# Shaping a minibinder against restriction endonuclease subunit S

The target is restriction endonuclease subunit S from Pseudomonadota, possibly a single domain of it: MEVKPGYKQTEVGVIPEEWEVSSVGREYEIKLGKMLDAEKNAGVPKPYLGNRAVQWDRIDINDLPTVPMSRSDLDRFRLQKGDLLVCEGGEVGRATIWEAPLEECYYQKALHRLRPLHGFNSQLMAAFLRRWSDCGLLANYVTQTSIAHLPREKFMEVPMPVPPPPEQRAIATALSAASGCRKLH

The starting design is a minibinder of 63 residues: MSVEEEFKEAIKEFDKDGSGEIIIRELASNFSKEEKKKYANIIVDSNLSKDKKEHLILTVYMA

The site is mostly helical. The target's Ala127, Phe128, Ile171, Ala174, Leu175 and Ala178 form a nonpolar surface, bordered by Arg130, Arg131 and Asp134, with Lys4, Tyr7 and Trp19 contributed by its N-terminal region. The binder meets it mainly through helix 4.

Every structure and outcome here comes from computation, with nothing measured in a laboratory. Each mutant is made from the best design so far, called the baseline, and compared with it. Replacements always refer to binder residues.

## The target helix around Ile171

What does Val44→Ser/Tyr61→His do? Val44, in binder helix 3, rests on the target's Ala177 and Ala178, while Tyr61, in helix 4, covers target Ile171. The predicted effect is strongly negative, and no reliable bound arrangement emerges. Both replacements shed nonpolar surface, so either could be responsible.

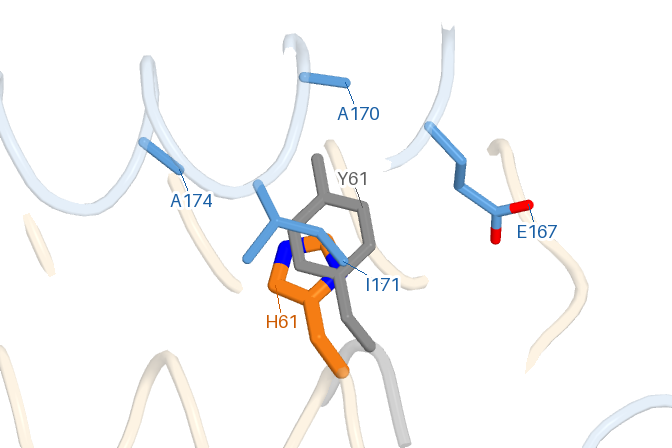
Tyr61→His is shown near target Glu167 and Ile171, with the old side chain gray, the new one orange and target residues blue. Only one of the repeated predictions is pictured each time, with dashes for its possible hydrogen bonds; only those that persist from model to model count as bonds in the text.

How does Arg25→Asp/Tyr61→Leu fare? Arg25, in helix 2, sits close to the similarly charged target Arg131, and Tyr61 lies against target Ile171. The modelled interface deteriorates sharply, leaving the binder's placement uncertain. Removing a repulsion ought to help, which casts suspicion on the lost aromatic ring without proving the case.

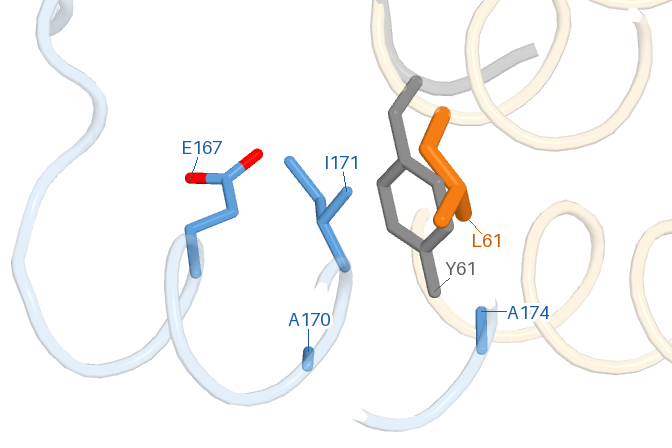
Tyr61→Leu appears beside target Glu167, Ala170, Ile171 and Ala174.

What about Asn30→Gly/Val44→Leu? Asn30, in helix 2, only grazes target Lys4, and Val44 touches target Ala177 and Ala178. The pair is predicted to be harmless but no real gain, so the baseline stays. Leu44 meets the same alanines, suggesting room for a slightly larger aliphatic group, and binder Met62 picks up target Phe128.

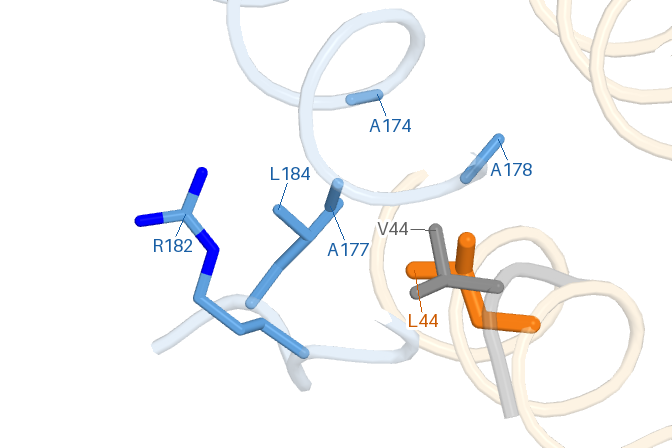
Val44→Leu faces target Ala174, Ala177 and Ala178.

## The binder's C-terminal end

What follows from Glu21→Ile/Ala63→Glu? Glu21, in helix 2, brushes target Arg131, and the terminal Ala63 hydrogen-bonds through its backbone to target Tyr7. This mutant is predicted to weaken binding. The backbone bond survives, while Ile21 finds no lasting partner. Losing an acid near Arg131 may matter, but the contacts give no firm explanation.

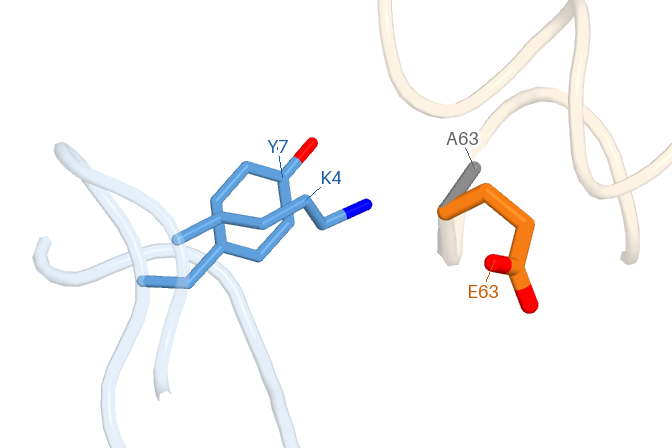
Ala63→Glu is drawn with target Lys4 and Tyr7.

How does the site respond to Val44→Trp/Met62→Glu? Val44 sits on target Ala177 and Ala178, and Met62, at the end of helix 4, leans on target Trp19. The combination is predicted to be very harmful, with no convincing complex. Tryptophan may be too bulky for its space, and glutamate may be a poor partner for Trp19.

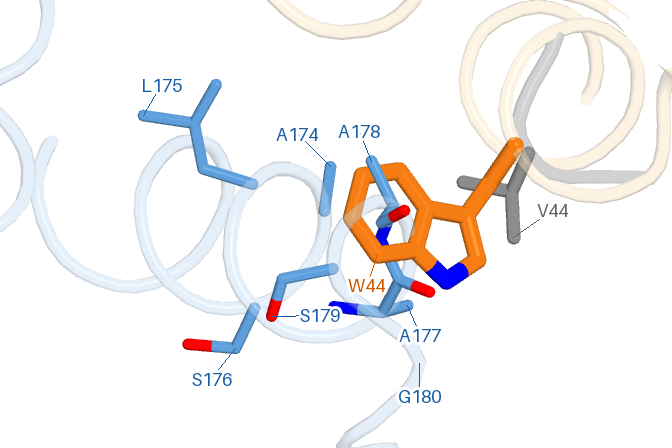
Val44→Trp is laid onto the baseline's pose near target Ala174, Ala177 and Ala178.

## The charged rim at Arg130 and Asp134

What happens with Asn41→Gln/Asp51→His? Asn41, in helix 3, scarcely reaches target Arg182, while Asp51, early in helix 4, forms a salt bridge with target Arg130. The modelled interface improves, and both replacements enter the baseline. His51 lies against Arg130 and hydrogen-bonds to target Asp134. Gln41 makes no steady contact, so histidine seems the likelier contributor, though it is not tested alone.

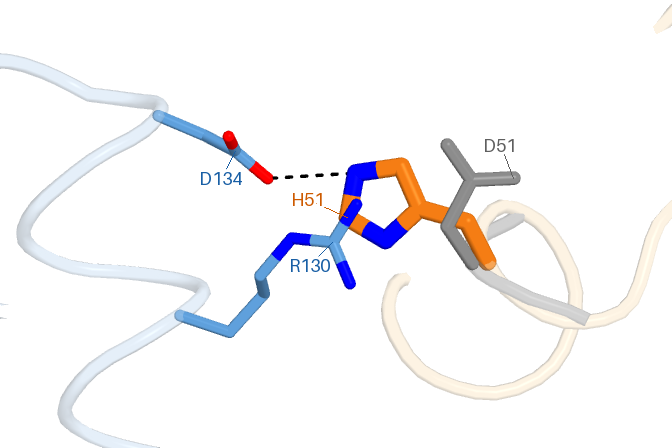
Asp51→His is shown with target Arg130 and Asp134.

Where does Lys50→Ser/His51→Arg lead? Lys50 touches target Ser179 and pairs with target Asp57, while His51 contacts target Arg130 and Asp134. The mutant is expected to enhance affinity and becomes the baseline. Ser50 hydrogen-bonds to the backbone of target Ala178, and Arg51 forms a salt bridge with Asp134. Binder Glu54 also gains packing against target Ala127 and Arg130, plus a salt bridge to the latter. That network plausibly offsets the repulsion from Arg51 lying against Arg130.

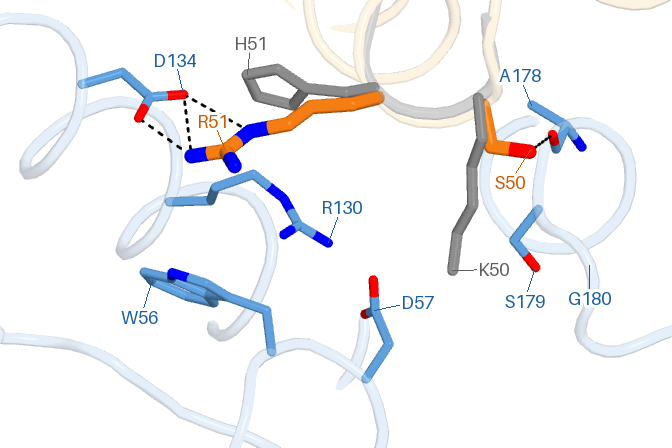
Lys50→Ser and His51→Arg appear among target Asp57, Arg130, Asp134 and Ala178.

## The middle of helix 4

What is the effect of Arg51→Ala/Leu58→Ala? Arg51 pairs with target Asp134, and Leu58 nestles among target Ala127, Phe128 and Arg131. Binding is predicted to weaken greatly, and the binder has no dependable position. Alanine probably both forfeits the salt bridge and leaves a hollow in the central packing.

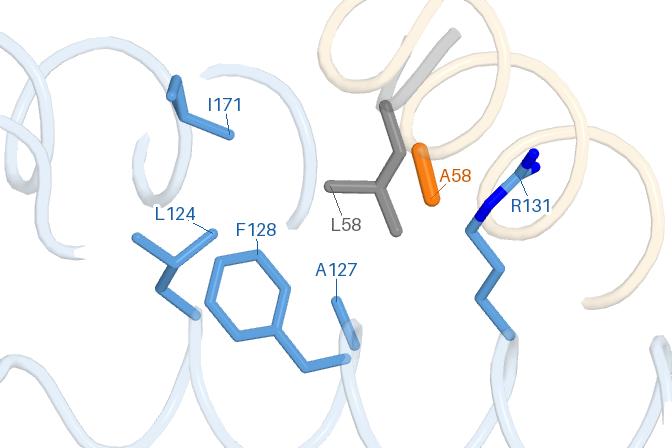
Leu58→Ala faces target Ala127, Phe128 and Arg131.

And His55→Gly/Ile57→Lys? His55 makes a backbone hydrogen bond to target Arg131, while Ile57 covers target Ala174 and Leu175. The predicted effect is severely negative, with no settled binding mode. Glycine may loosen the helix, and lysine would bring a charge onto a nonpolar patch.

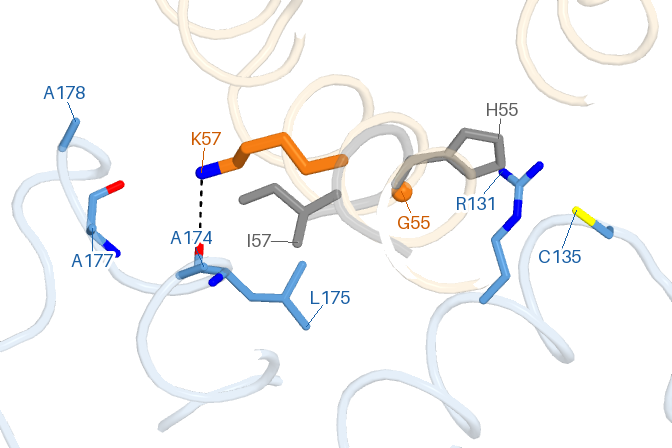
His55→Gly and Ile57→Lys are drawn with target Arg131, Ala174 and Leu175.

What comes of Ile57→Leu/Leu58→Phe? Ile57 touches target Ala174 and Leu175, and Leu58 touches target Ala127, Phe128 and Arg131. The modelled interface deteriorates badly. Leu57 keeps the same partners and Phe58 adds target Leu124 and Leu175, but binder His55 and Thr59 lose their hydrogen bonds to Arg131, and Glu54 leaves Ala127. The larger ring may wedge the helix out of position, so touching more residues need not mean fitting better.

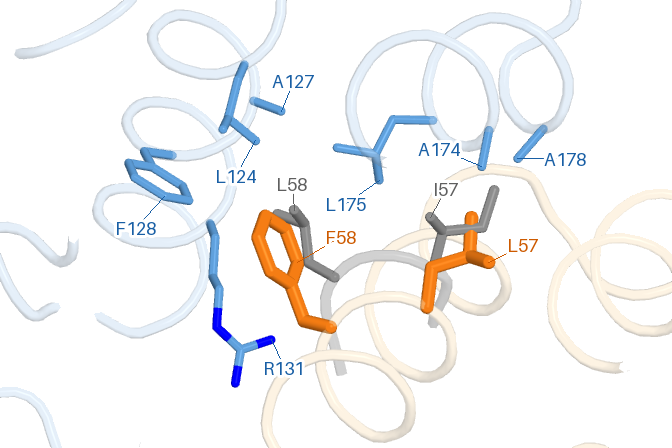
Ile57→Leu and Leu58→Phe sit by target Leu124, Phe128, Arg131 and Leu175.

## The two ends of helix 4

How does Ser50→Asp/Tyr61→Asn compare? Ser50 bonds to the backbone of target Ala178, and Tyr61 now lies across target Glu167 and Ile171. This pair is expected to reduce affinity substantially. Asp50 trades the hydrogen bond for contact with target Ser179, and Asn61 retains only Ile171, so both ends of the helix may lose some grip.

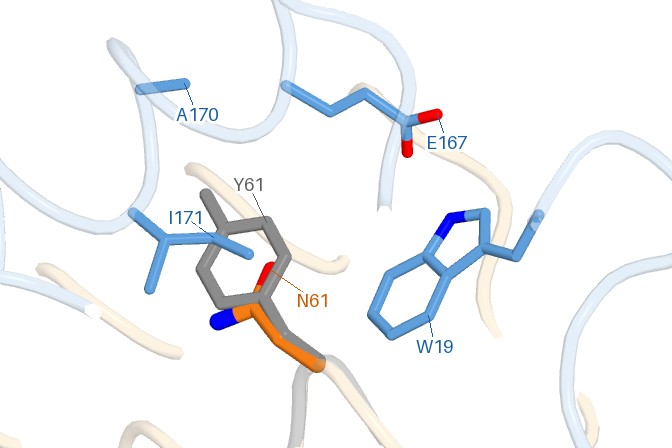
Tyr61→Asn is shown near target Trp19, Glu167 and Ile171.

What does Ser29→Met/Tyr61→His change? Ser29, in helix 2, hydrogen-bonds to target Lys4, while Tyr61 spans target Glu167 and Ile171. The mutant is predicted to be highly harmful. Met29 touches Lys4 without the hydrogen bond, and the smaller His61 reaches only Ile171. Either loss could account for the result.

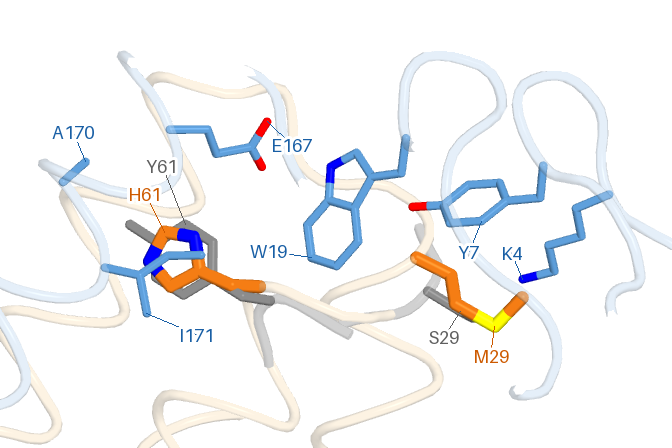
Ser29→Met and Tyr61→His appear with target Lys4, Tyr7, Glu167 and Ile171.

What about Ser50→Tyr/Met62→Arg? Ser50 holds the backbone of target Ala178, and Met62 rests on target Trp19. The mutant is predicted to strengthen binding greatly, and both replacements are carried forward. Tyr50 spreads over target Ala178, Ser179 and Arg182. Arg62 keeps Trp19, adds target Ile15 and hydrogen-bonds to the backbone of target Val12.

Elsewhere, binder Glu26 and Lys33 gain salt bridges to target Lys4 and Glu167, respectively, and binder Val44 reaches target Ala174. Arginine's long stem can pack much like methionine while its tip donates hydrogen bonds. Together with tyrosine's broad ring, it may seat the whole binder better, though their shares cannot be separated.

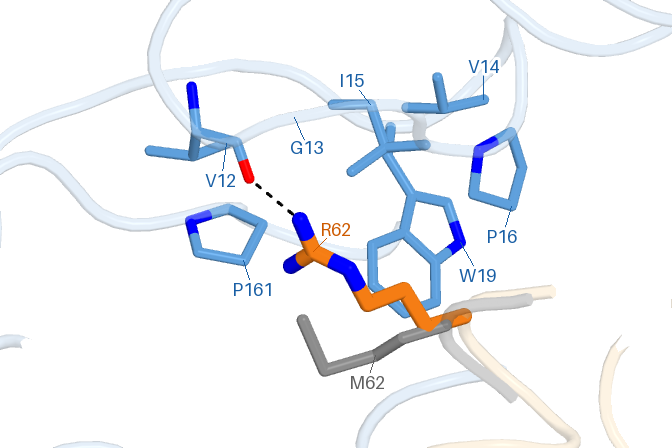
Met62→Arg is drawn beside target Val12, Ile15 and Trp19.

How does Tyr50→Phe/Ile57→Arg turn out? Tyr50 covers target Ala178, Ser179 and Arg182, and Ile57 sits on target Ala174 and Leu175. The predicted effect is heavily negative, and no trustworthy complex forms in the model. As with lysine, a charge at position 57 is the likely problem, leaving the value of tyrosine's hydroxyl unknown.

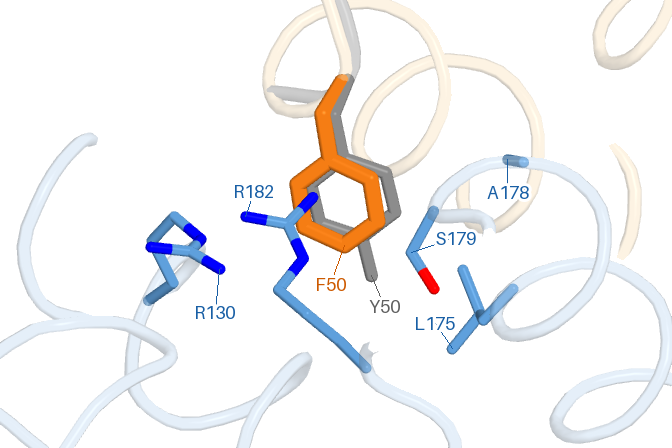
Tyr50→Phe is overlaid on the baseline's pose near target Ala178, Ser179 and Arg182.

What results from Asn30→Asp/Tyr61→Lys? Asn30 makes only glancing contact with target Lys4, whereas Tyr61 lies on target Glu167 and Ile171. Affinity is expected to fall steeply, and the binder's placement becomes unclear. Both new charges look complementary to nearby target residues, but they probably cannot replace the ring's packing.

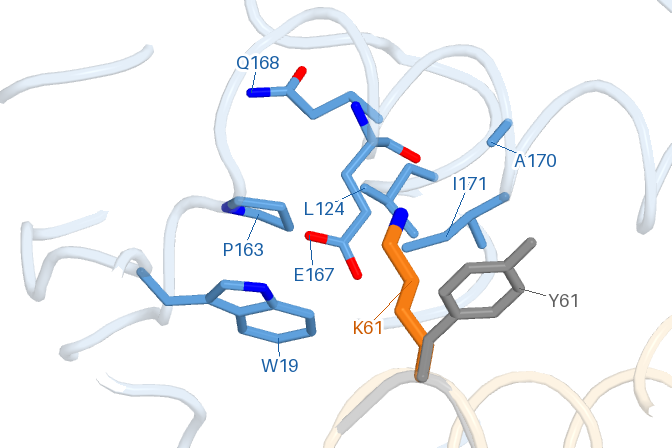
Tyr61→Lys is placed on the baseline's pose by target Trp19, Glu167 and Ile171.

## Along the face of helix 4

What does Lys53→His/Glu54→Asp do? Lys53 leans on target Ala178. Glu54 touches target Ala127 and Leu175 and forms a salt bridge with target Arg130. The pair is predicted to be very harmful, with no well-defined bound position. Aspartate keeps the charge but may lack the reach, and histidine may not reproduce lysine's flexible stem.

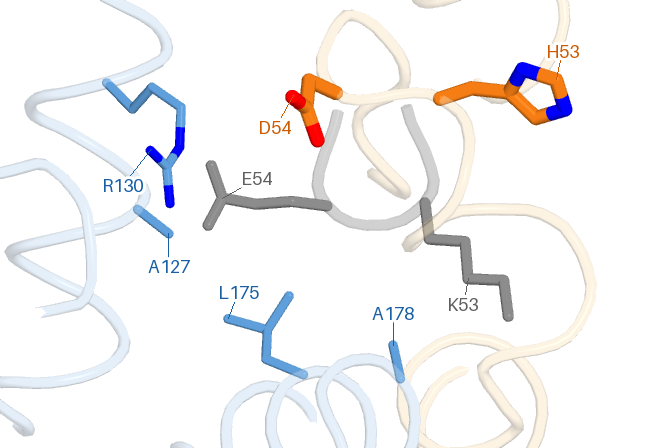
Lys53→His and Glu54→Asp are laid onto the baseline's pose with target Ala127, Arg130, Leu175 and Ala178.

How does Tyr50→Lys/Arg62→Ala fare? Tyr50 contacts target Ala178, Ser179 and Arg182, while Arg62 engages target Val12, Ile15 and Trp19. The modelled interface deteriorates. Lys50 recovers its salt bridge with target Asp57 but sits near the positive target Arg130, and Ala62 keeps only Trp19. Binder Glu26 and Lys33 lose their bridges to target Lys4 and Glu167, and binder Glu54 leaves target Ala127, suggesting that the replaced pair helps position the rest.

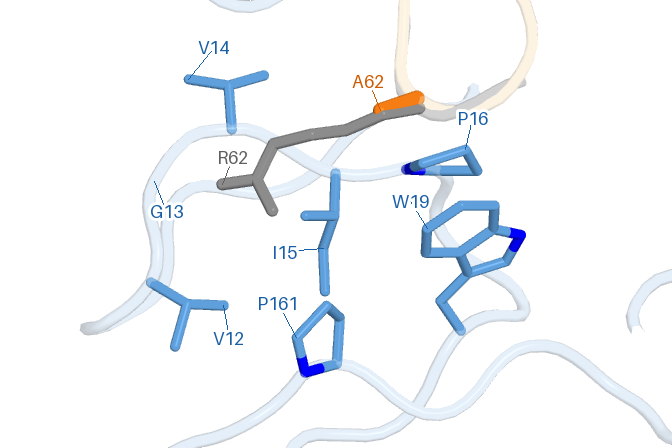
Arg62→Ala appears near target Val12, Ile15 and Trp19.

What happens with Ile57→Tyr/Tyr61→Leu? Ile57 rests on target Ala174 and Leu175, and Tyr61 on target Glu167 and Ile171. Binding is predicted to weaken drastically, with no credible docking. Moving the ring one helical turn may crowd position 57 while underfilling position 61.

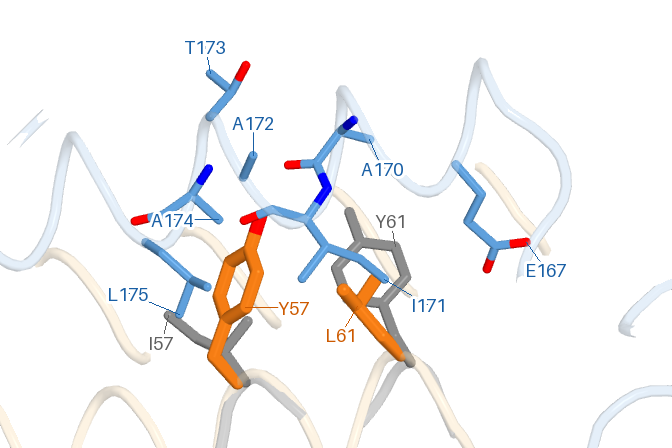
Ile57→Tyr and Tyr61→Leu are overlaid on the baseline's pose along target Glu167, Ile171, Ala174 and Leu175.

## The whole interface

The best design overall carries Asn41→Gln/Lys50→Tyr/Asp51→Arg/Met62→Arg. It is predicted to bind far better than the start, with a confidently modelled interface.

Its sequence is: MSVEEEFKEAIKEFDKDGSGEIIIRELASNFSKEEKKKYAQIIVDSNLSYRKKEHLILTVYRA

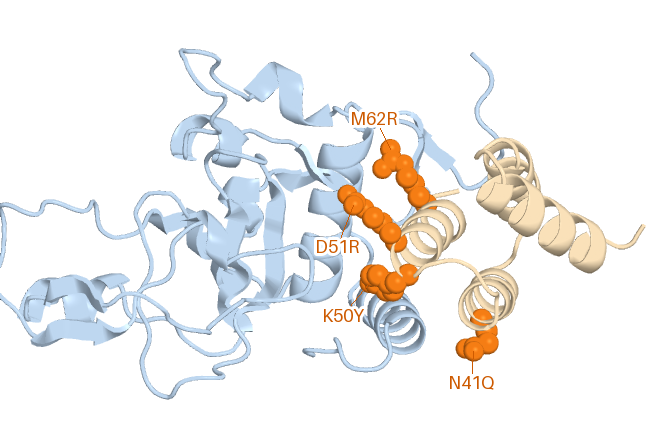
The final complex shows the target in pale blue, the binder in pale orange and the side chains that differ from the start as orange spheres.

The predictions favor a binder helix with a closely fitted nonpolar centre: Ile57 on target Ala174 and Leu175, Leu58 against target Ala127 and Phe128, and Tyr61 over target Glu167 and Ile171. Beside it, binder position 44 suits valine or leucine. Toward the helix ends, they favor tyrosine at 50 and arginine at 62, large side chains that offer broad packing and, for arginine, a bond to the target backbone.

Around the rim, the preferred arrangement pairs binder Arg51 with target Asp134 and binder Glu54 with target Arg130. It also preserves hydrogen bonds from binder His55 and Thr59 to target Arg131, and from binder Ser29 to target Lys4.

Because the replacements come in pairs, each individual preference is an inference. With that caution, the predictions argue against charge or extra bulk at binder position 57, resizing Leu58, replacing Tyr61, shortening Glu54, serine or tryptophan at 44, and acids at 50 or 62.